Engineer: The target is an HMA domain-containing protein from Pseudomonadota, possibly just one domain of it: MPTTTLVITGMQSDDCLRTVMNAIQDLPCIGYVDVSMTTGEATIEHTPMVSEGDIRAAIEGAGFPTK

The starting antibody Fv, numbered sequentially along its heavy (H:) and light (L:) chains, is: VH: EVQLVESGGGLVQPGGSLRLSCAASGFTFKYRSIHWVRQAPGKGLEWVASIYLSISTISYADSVKGRFTISADTSKNTAYLQMNSLRAEDTAVYYCARRGLYGGSGPTGNGFGYWGQGTLVTVSS VL: DIQMTQSPSSLSASVGDRVTITCRASQSIDNFLAWYQQKPGKAPKLLIYSASNLASGVPSRFSGSRSGTDFTLTISSLQPEDFATYYCQQGYSLPITFGQGTKVEIK

Modelled complex:
């Protein structure tokens, strides 16, 4: 199962985390998702149907830059 | 509170058209997928179409491709299903659905946690 | 397309019985499986997501499990409000597909 790792910036509260988690998990064919509020590191298991670019677009569209 | 309300169903002749609406409240349409699922009388559930607003991706069941169009108006928090060239086999209750909100931690799968009440489309001469 | 084959098509049971419904995927879908309950005239209600996770507000007598491509919904002690039709649904790939349903009837 493909895995994307990236860093999310600008998360300052549990509401931000919930927004980010919902944005990622609403994409097609997403599996395990782990996001650290402390480091901003995210690990996303997904199928080839979803690209890293799709994941970044979803997070950035929700208002949170990615690195 | 998340709510989905379908409207626009009715009786239509074969070859006709209808536009269904799915009005959403209690969440921001931005970054959301919206799905249409139908159920013919006495039959099972059949997925029809999905729109993934976050990635501008739309997908249709083979049975409706070229005849149905899913769209959304984020300013009105409303999704639409334009149904053209309707056939008798399109007779069904049409539901709009959304994936469940995560409970605050852990991974979530692909399940529809929120459903509207459905709107009946009858295609008959 | 991924086919979901649900069995049995219907069953009769008494209050208090343990009920088991199975769903087989035509190929691997990992844990991307949901279960729904539907009563006549109502929209489906999500019971289980990700094969085994109980949705919010669903009684603990419901559980889901996976063995390879075989998925099981279990009701440990059937209650009067559990007489309904149950559907599985895969979310691994598009098109999204449902099992044909299992009607659980009284006696």
């Amino acid at each position: 199962m493909p895995t994307t790792t990236l860093v999310i910036t600008g998360m300052q509260s549990d509401d931000c985390l919930r927004t980010v988690m919902n944005a990622i998990q609403d994409l097609p064919c997403i599996g395990y998702v782990d996001v650290s509020m402390t480091t901003g590191e995210a690990t996303i298991e997904h199928t080839p149907m979803v690209s890293e670019g799709d994941i970044r677009a979803a997070i950035e569209g929700a208002g949170f830059p990615t690195k | 509170e998340v709510q989905l309300v379908e409207s626009g169903g009715g009786l239509v002749q074969p070859g006709g058209s209808l536009r269904l609406s799915c009005a959403a409240s209690g969440f921001t349409f931005k970054y959301r997928s919206i799905h249409w699922v139908r159920q013919a009388p006495g039959k099972g559930l059949e997925w029809v179409a999905s729109i993934y607003l976050s990635i501008s991706t739309i997908s249709y069941a083979d049975s409706v491709k070229g005849r149905f169009t899913i769209s959304a108006d984020t300013s009105k928090n409303t999704a639409y299903l334009q149904m053209n060239s309707l056939r008798a086999e399109d007779t069904a209750v049409y539901y709009c659905a959304r994936r469940g909100l995560y409970g605050g931690s852990g991974p979530t799968g692909n399940g529809f946690g929120y459903w509207g009440q459905g709107t009946l489309v009858t295609v008959s001469s | 397309d991924i086919q979901m084959t649900q069995s049995p098509s219907s069953l009769s049971a008494s209050v208090g019985d343990r009920v088991t419904i199975t769903c087989r995927a035509s190929q691997s879908i990992d844990n991307f499986l949901a279960w729904y309950q539907q009563k006549p005239g109502k929209a489906p209600k999500l019971l289980i997501y990700s094969a085994s996770n109980l949705a919010s507000g669903v009684p603990s007598r419901f559980s889901g499990s996976r063995s390879g491509t075989d998925f099981t919904l279990t009701i440990s002690s059937l209650q009067p409000e559990d007489f309904a039709t149950y559907y599985c649904q895969q979310g691994y790939s598009l098109p999204i597909t449902f099992g044909q349903g299992t009607k659980v009837e009284i006696k």

Analyst: Every structure and effect here is computed, and none is confirmed by experiment.

Engineer: Is H:Gly100→Arg predicted to be a gain-of-affinity edit?

Analyst: Yes, predicted affinity improves, and this mutant becomes the parent. Neither side chain steadily touches the target, so the effect seems indirect, perhaps a reshaping of CDR-H3. H:Leu101 gains contact with target Gln25 and Asp26, and H:Ser105 hydrogen-bonds to Asp34, while H:Tyr102 leaves Arg18 and Met21.

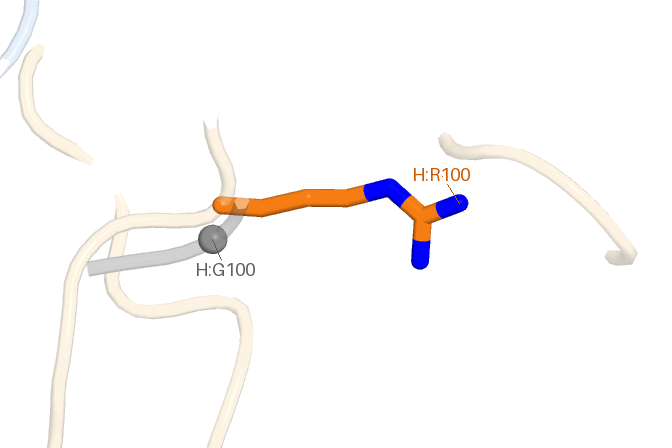
H:Gly100→Arg, with the old side chain gray and the new one orange; target residues, blue in close-ups, are too distant to be drawn here. Each close-up shows one of several predicted models, with close polar atoms joined by dashes; a bond that most other predictions lack is treated as absent in the text.

Engineer: Would the binder bind better or worse after H:Arg99→Trp + H:Gly103→Tyr + H:Gly106→Trp?

Analyst: Worse, by prediction. H:Trp99 and H:Tyr103 rest against target Asp26 and Arg18, but H:Arg99's hydrogen bonds to the Gln25 and Leu27 backbone go. So does H:Gly106's backbone pairing with Val33 on the target's strand. The added bulk apparently fails to repay those bonds.

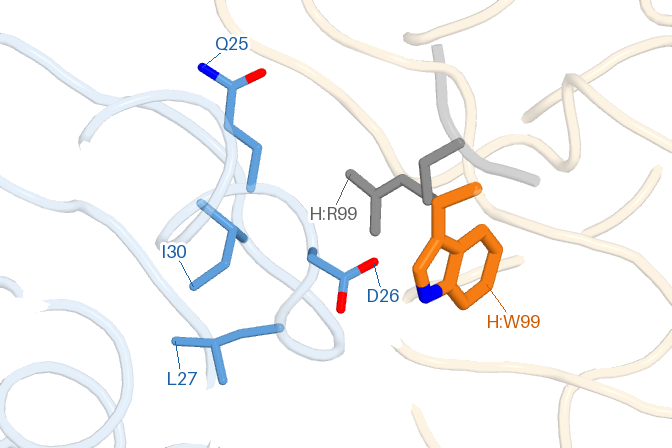
H:Arg99→Trp beside target Gln25, Asp26, Leu27 and Ile30.

Engineer: What is the expected affinity change for H:Arg99→Ile + H:Thr108→Val?

Analyst: An expected increase, making this the parent. H:Ile99 only grazes target Gln25 and Asp26. H:Val108 loses threonine's hydrogen bond to Ile30 but keeps the backbone pairing with Gly31, and its packing spreads from Gln25 and Val33 to Ile30, Gly31 and Tyr32. A methyl may suit this largely nonpolar patch better than a hydroxyl, though neither edit is isolated.

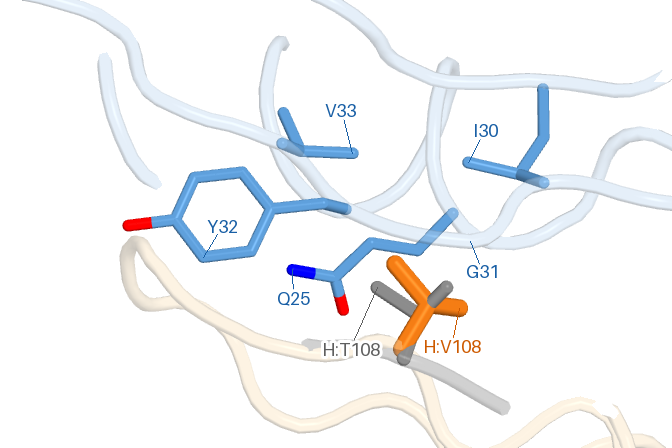
H:Thr108→Val beside target Gln25, Ile30, Gly31, Tyr32 and Val33.

Engineer: Is H:Gly106→Thr expected to keep, gain or lose binding?

Analyst: It is likely to lose binding. The backbone pairing with target Val33 disappears, and threonine only brushes the strand. H:Ser105 loses its bond to Val35 and H:Pro107 leaves Tyr32, suggesting that the loop, as it stands, accommodates the branched side chain poorly.

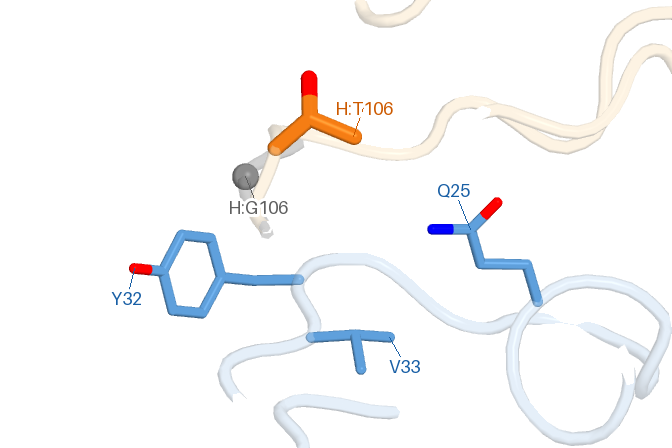
H:Gly106→Thr beside target Gln25, Tyr32 and Val33.

Engineer: Does H:Ile99→Tyr + H:Gly106→Leu bind less or more avidly than the parent?

Analyst: Less avidly, in the model. H:Tyr99 reaches target Asp26, but H:Leu106 forfeits the Val33 pairing for glancing contacts. H:Leu101 lifts off the helix at Asn22, Gln25 and Asp26, and new contacts from H:Arg32 and H:Tyr102 apparently don't compensate.

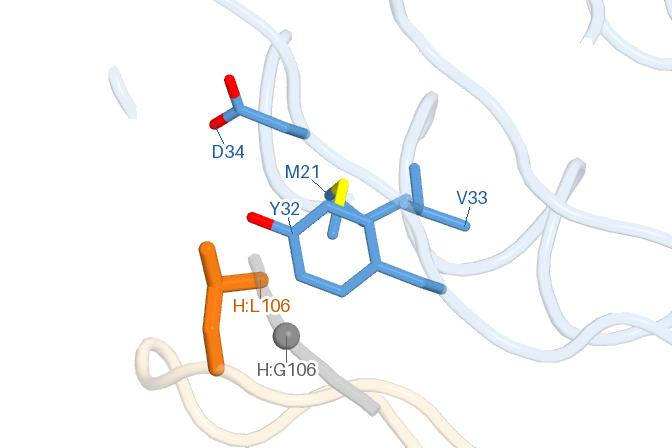
H:Gly106→Leu beside target Met21, Tyr32, Val33 and Asp34.

Engineer: If H:Gly103→Asp + H:Gly106→Thr + H:Pro107→Ser were made, would binding suffer?

Analyst: No, predicted binding improves, and this becomes the parent. H:Thr106 now keeps the Val33 backbone pairing and lies against target Tyr32, Val33 and Asp34. H:Asp103 has no steady contact, and H:Ser107 gives up proline's contact with Tyr32. The backbone bond to Gln25 passes from H:Gly103 to H:Arg100, while H:Leu101 leaves the helix. Since threonine alone hurt, its partners probably let it settle, perhaps by removing proline's rigidity.

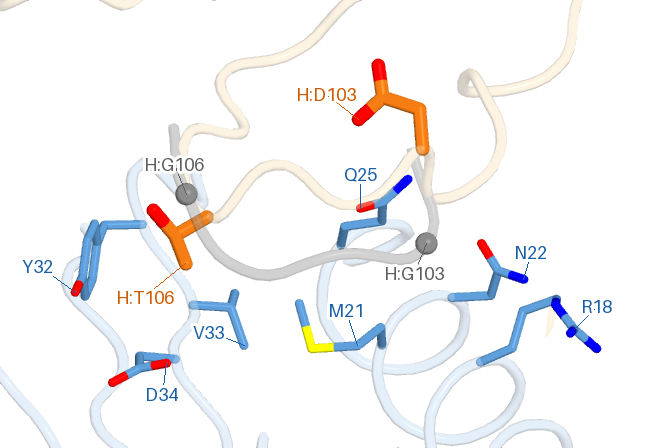
H:Gly106→Thr and H:Gly103→Asp, with target Arg18, Met21, Asn22, Gln25 and Tyr32 to Asp34.

Engineer: Is H:Tyr52→Ile + H:Ser54→Tyr + L:Tyr92→Trp a gain-of-affinity combination?

Analyst: No, it reduces predicted affinity. In CDR-H2, H:Ile52 keeps target Pro28 but loses Leu27, as does H:Ile55. Yet H:Tyr54 reaches Leu27 and bonds to the backbone there and at Ala23, and L:Trp92 adds a bond to Thr47. With so much gained, the contacts don't readily explain the decline.

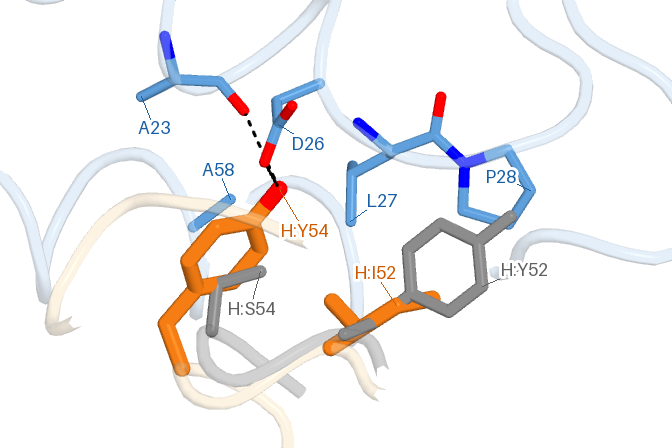
H:Ser54→Tyr and H:Tyr52→Ile beside target Ala23, Asp26, Leu27, Pro28 and Ala58.

Engineer: Would binding be better or worse after H:Ser56→Asp?

Analyst: Neither, it is predicted to be similar, so the parent stays. This CDR-H2 position has no steady target contact either way, which probably explains why it tolerates a charge.

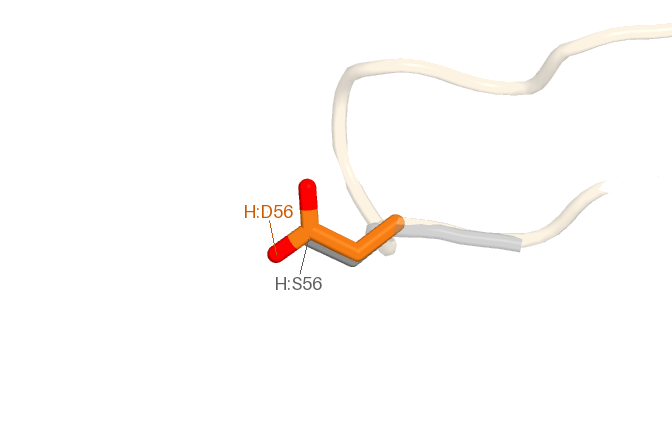
H:Ser56→Asp, with no target residue near enough to draw.

Engineer: What affinity change is expected for H:Tyr52→His + H:Arg100→Gly?

Analyst: A large predicted decrease. H:His52 bonds to the target's Asp26 backbone and keeps Pro28, but loses Leu27. H:Gly100 drops the backbone bond to Gln25, and H:Thr106 and H:Val108 both lose packing on the strand. That fits arginine supporting the loop's shape, although histidine may share the cost.

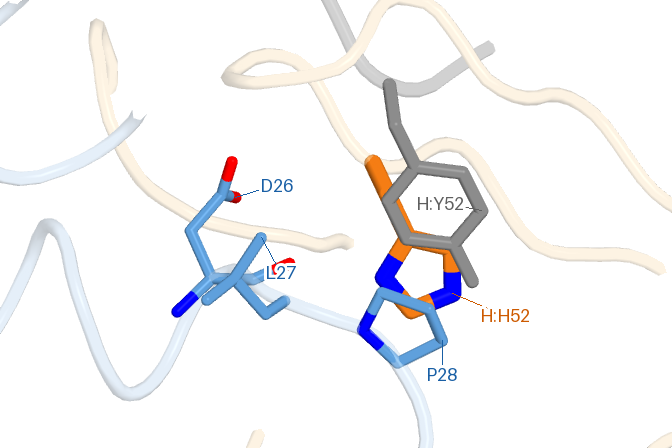
H:Tyr52→His beside target Asp26, Leu27 and Pro28.

Engineer: Should H:Tyr31→Ser + H:Tyr102→Ser keep, gain or lose binding?

Analyst: It is likely to lose binding. The rings cover two target helices, H:Tyr31 at Gly61 and Ala62, and H:Tyr102 at Arg18 and Met21. The small serines give up that coverage, though the backbone bond from H:Ser102 to Asn22 survives. H:Thr106 also loses its pairing with Val33, so the effect may spread along the loop.

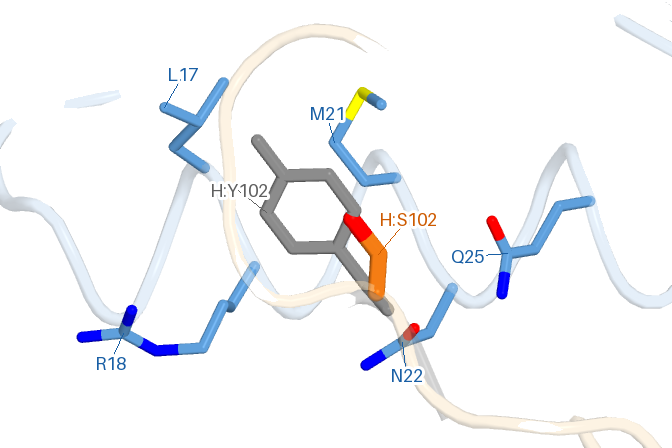
H:Tyr102→Ser beside target Leu17, Arg18, Met21, Asn22 and Gln25.

Engineer: Does H:Arg100→Leu + L:Tyr92→Glu + L:Leu94→Val bind less or more avidly than the parent?

Analyst: Far less avidly, by prediction. H:Leu100 retains the backbone bond to target Gln25, and the CDR-L3 replacements still touch Thr47 and Met49. The only contact lost is between H:Val108 and Tyr32, which hardly explains so large a drop.

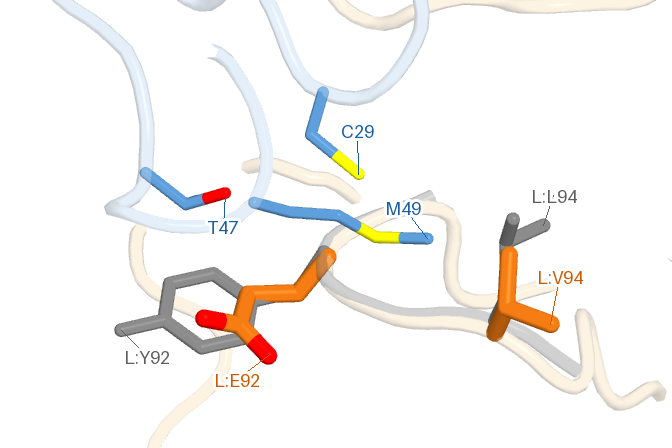
L:Tyr92→Glu and L:Leu94→Val beside target Cys29, Thr47 and Met49.

Engineer: With H:Ser33→Gly + H:Thr106→Leu + L:Leu94→Trp, would binding suffer?

Analyst: Yes, predicted binding suffers badly. H:Gly33 keeps its backbone bond to target Asp26 but has no hydroxyl for the second bond. H:Leu106 still pairs with Val33, yet packs only against Tyr32, which H:Val108 leaves. L:Trp94 stays on Met49. The missing polar bond and thinner strand packing are both plausible causes.

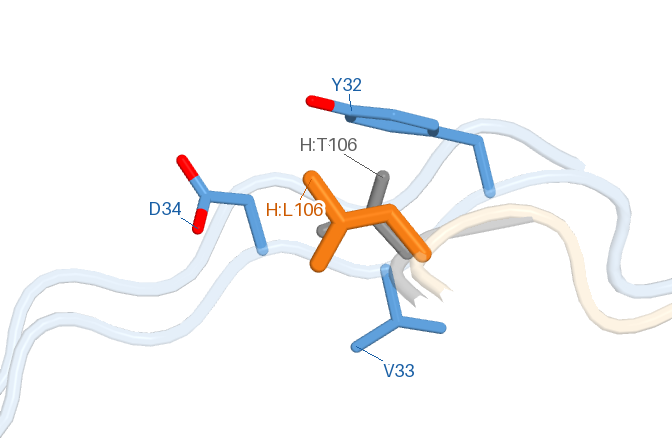
H:Thr106→Leu beside target Tyr32, Val33 and Asp34.

Engineer: Does H:Ser54→Gly + H:Ile99→Val + L:Tyr92→Leu gain affinity?

Analyst: No, computed affinity falls. All three side chains shrink. H:Gly54 and H:Val99 only skim target Ala58 and Asp26, where the parent packs against them, while L:Leu92 keeps Thr47. H:Val108 also slips from Gly31 and Tyr32, suggesting a looser fit overall.

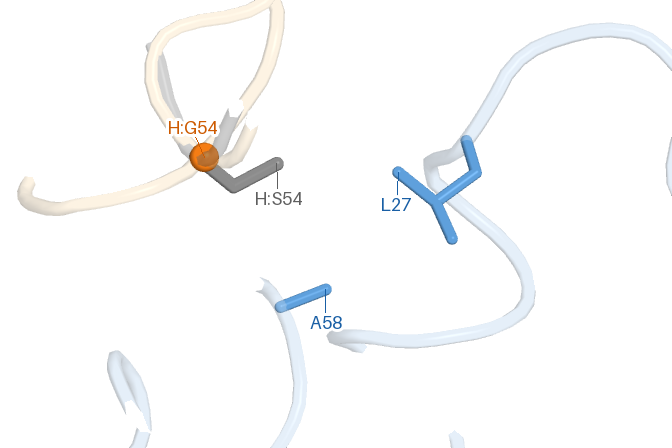
H:Ser54→Gly beside target Leu27 and Ala58.

Engineer: Better or worse after H:Tyr31→Ser + H:Tyr102→His + L:Leu94→Tyr?

Analyst: Neither, predicted binding is similar, and the parent stays. H:Ser31 abandons target Gly61 and Ala62. H:His102 loses Arg18 but keeps Met21 and the Asn22 bond, and its polar ring adds a bond to Gln25. L:Tyr94 extends from Met49 to Cys29, although H:Asn110 loses its bond there. Gains and losses may cancel.

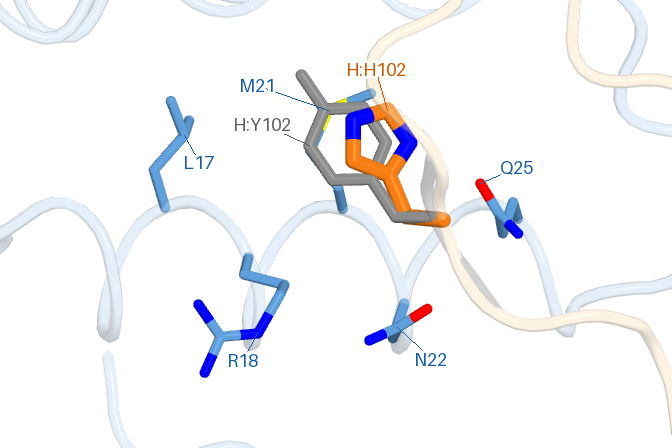
H:Tyr102→His beside target Leu17, Arg18, Met21, Asn22 and Gln25.

Engineer: What is the expected affinity change for H:Thr106→Gly + H:Val108→Thr?

Analyst: An expected decrease. H:Gly106 has no steady contact, and H:Thr108 holds only target Val33, through packing and a hydrogen bond. Backbone pairings with Val33, Gly31 and Ile30 all go, as does H:Asn110's bond to Cys29. The loop appears to peel away from the strand.

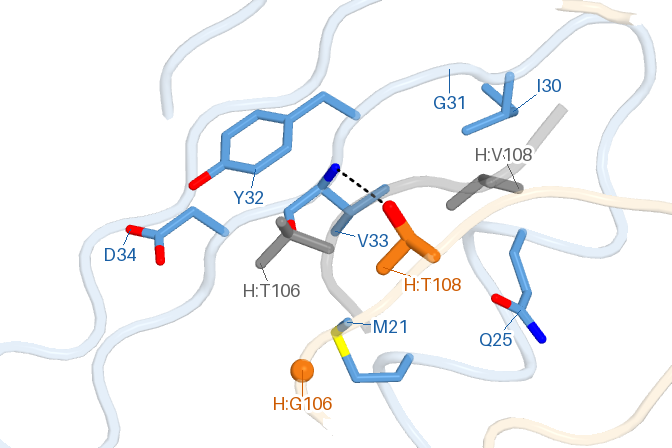
H:Val108→Thr and H:Thr106→Gly beside target Met21, Gln25 and Ile30 to Asp34.

Engineer: Is H:Tyr31→Phe + H:Gly109→Leu + L:Asp30→Ala expected to keep, gain or lose binding?

Analyst: It is likely to lose binding. H:Phe31 keeps target Gly61 but not Ala62, and L:Ala30, like aspartate, merely grazes Met1. H:Leu109 touches Gly31 but loses glycine's backbone pairing with Ile30, and H:Asn110 releases Cys29. A side chain may obstruct that close backbone approach.

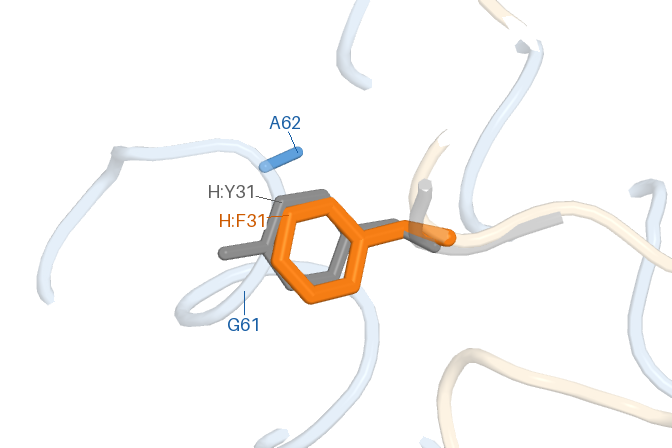
H:Tyr31→Phe beside target Gly61 and Ala62.

Engineer: Does H:Tyr31→Phe alone bind less or more avidly than the parent?

Analyst: About equally, in the model, so the parent stays. Phenylalanine only brushes target Gly61, so the hydroxyl and the Ala62 contact seem dispensable. That points to the other edits in the previous mutant, more plausibly H:Gly109→Leu.

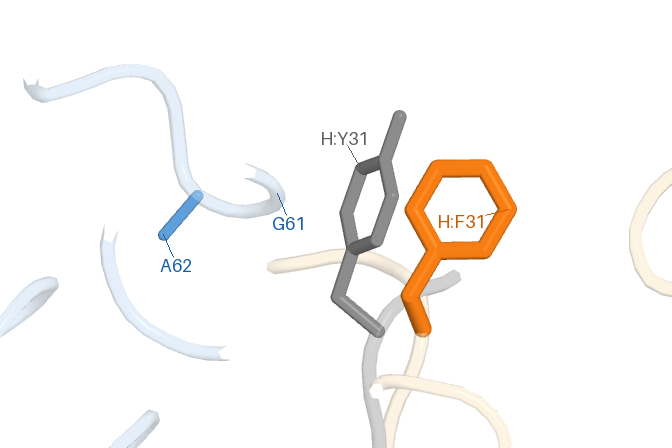
H:Tyr31→Phe on its own, beside target Gly61 and Ala62.

Engineer: Which design comes out best?

Analyst: The one carrying H:Arg99→Ile + H:Gly100→Arg + H:Gly103→Asp + H:Gly106→Thr + H:Pro107→Ser + H:Thr108→Val, all in CDR-H3. It is predicted to bind far better than the start, with a confidently modelled interface: VH: EVQLVESGGGLVQPGGSLRLSCAASGFTFKYRSIHWVRQAPGKGLEWVASIYLSISTISYADSVKGRFTISADTSKNTAYLQMNSLRAEDTAVYYCARIRLYDGSTSVGNGFGYWGQGTLVTVSS VL: DIQMTQSPSSLSASVGDRVTITCRASQSIDNFLAWYQQKPGKAPKLLIYSASNLASGVPSRFSGSRSGTDFTLTISSLQPEDFATYYCQQGYSLPITFGQGTKVEIK

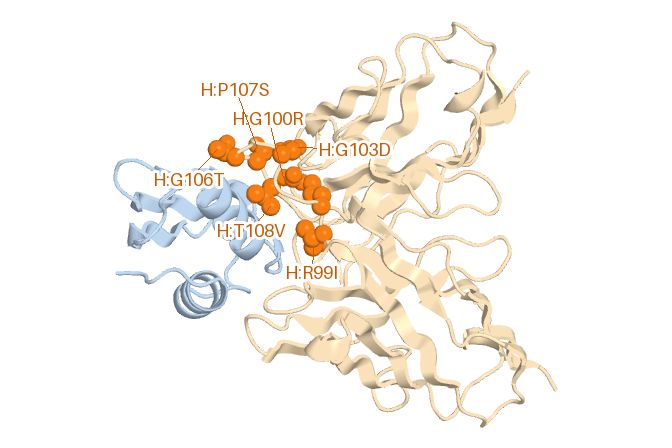
The final complex, target pale blue and binder pale orange, with side chains that differ from the start as orange spheres.

Engineer: What does this target want from a binder?

Analyst: The predictions favor a loop paired backbone to backbone with target Ile30, Gly31 and Val33. That suits compact, branched H:Thr106 and H:Val108, side-chain-free H:Gly109, and H:Asn110 bonding to Cys29. Threonine helps only in company, here with H:Asp103 and H:Ser107.

Along the target helix from Arg18 to Asp26, they favor arginine at H:100, probably for loop shape, a ring at H:102, isoleucine at H:99, and H:Ser33's hydroxyl on Asp26. H:Tyr52 and H:Ile55 supply nonpolar cover for Leu27, while L:Phe32, L:Tyr92 and L:Leu94 cover the region around Cys29, Thr47 and Met49. H:31 and H:56 look more tolerant.

They disfavor bulky residues at H:106 or H:109, losing H:Arg100 or H:Tyr52, and shrinking several contact residues together, though most of that evidence comes from combined edits. Above all, they disfavor trading the strand's backbone pairing for extra side-chain contact.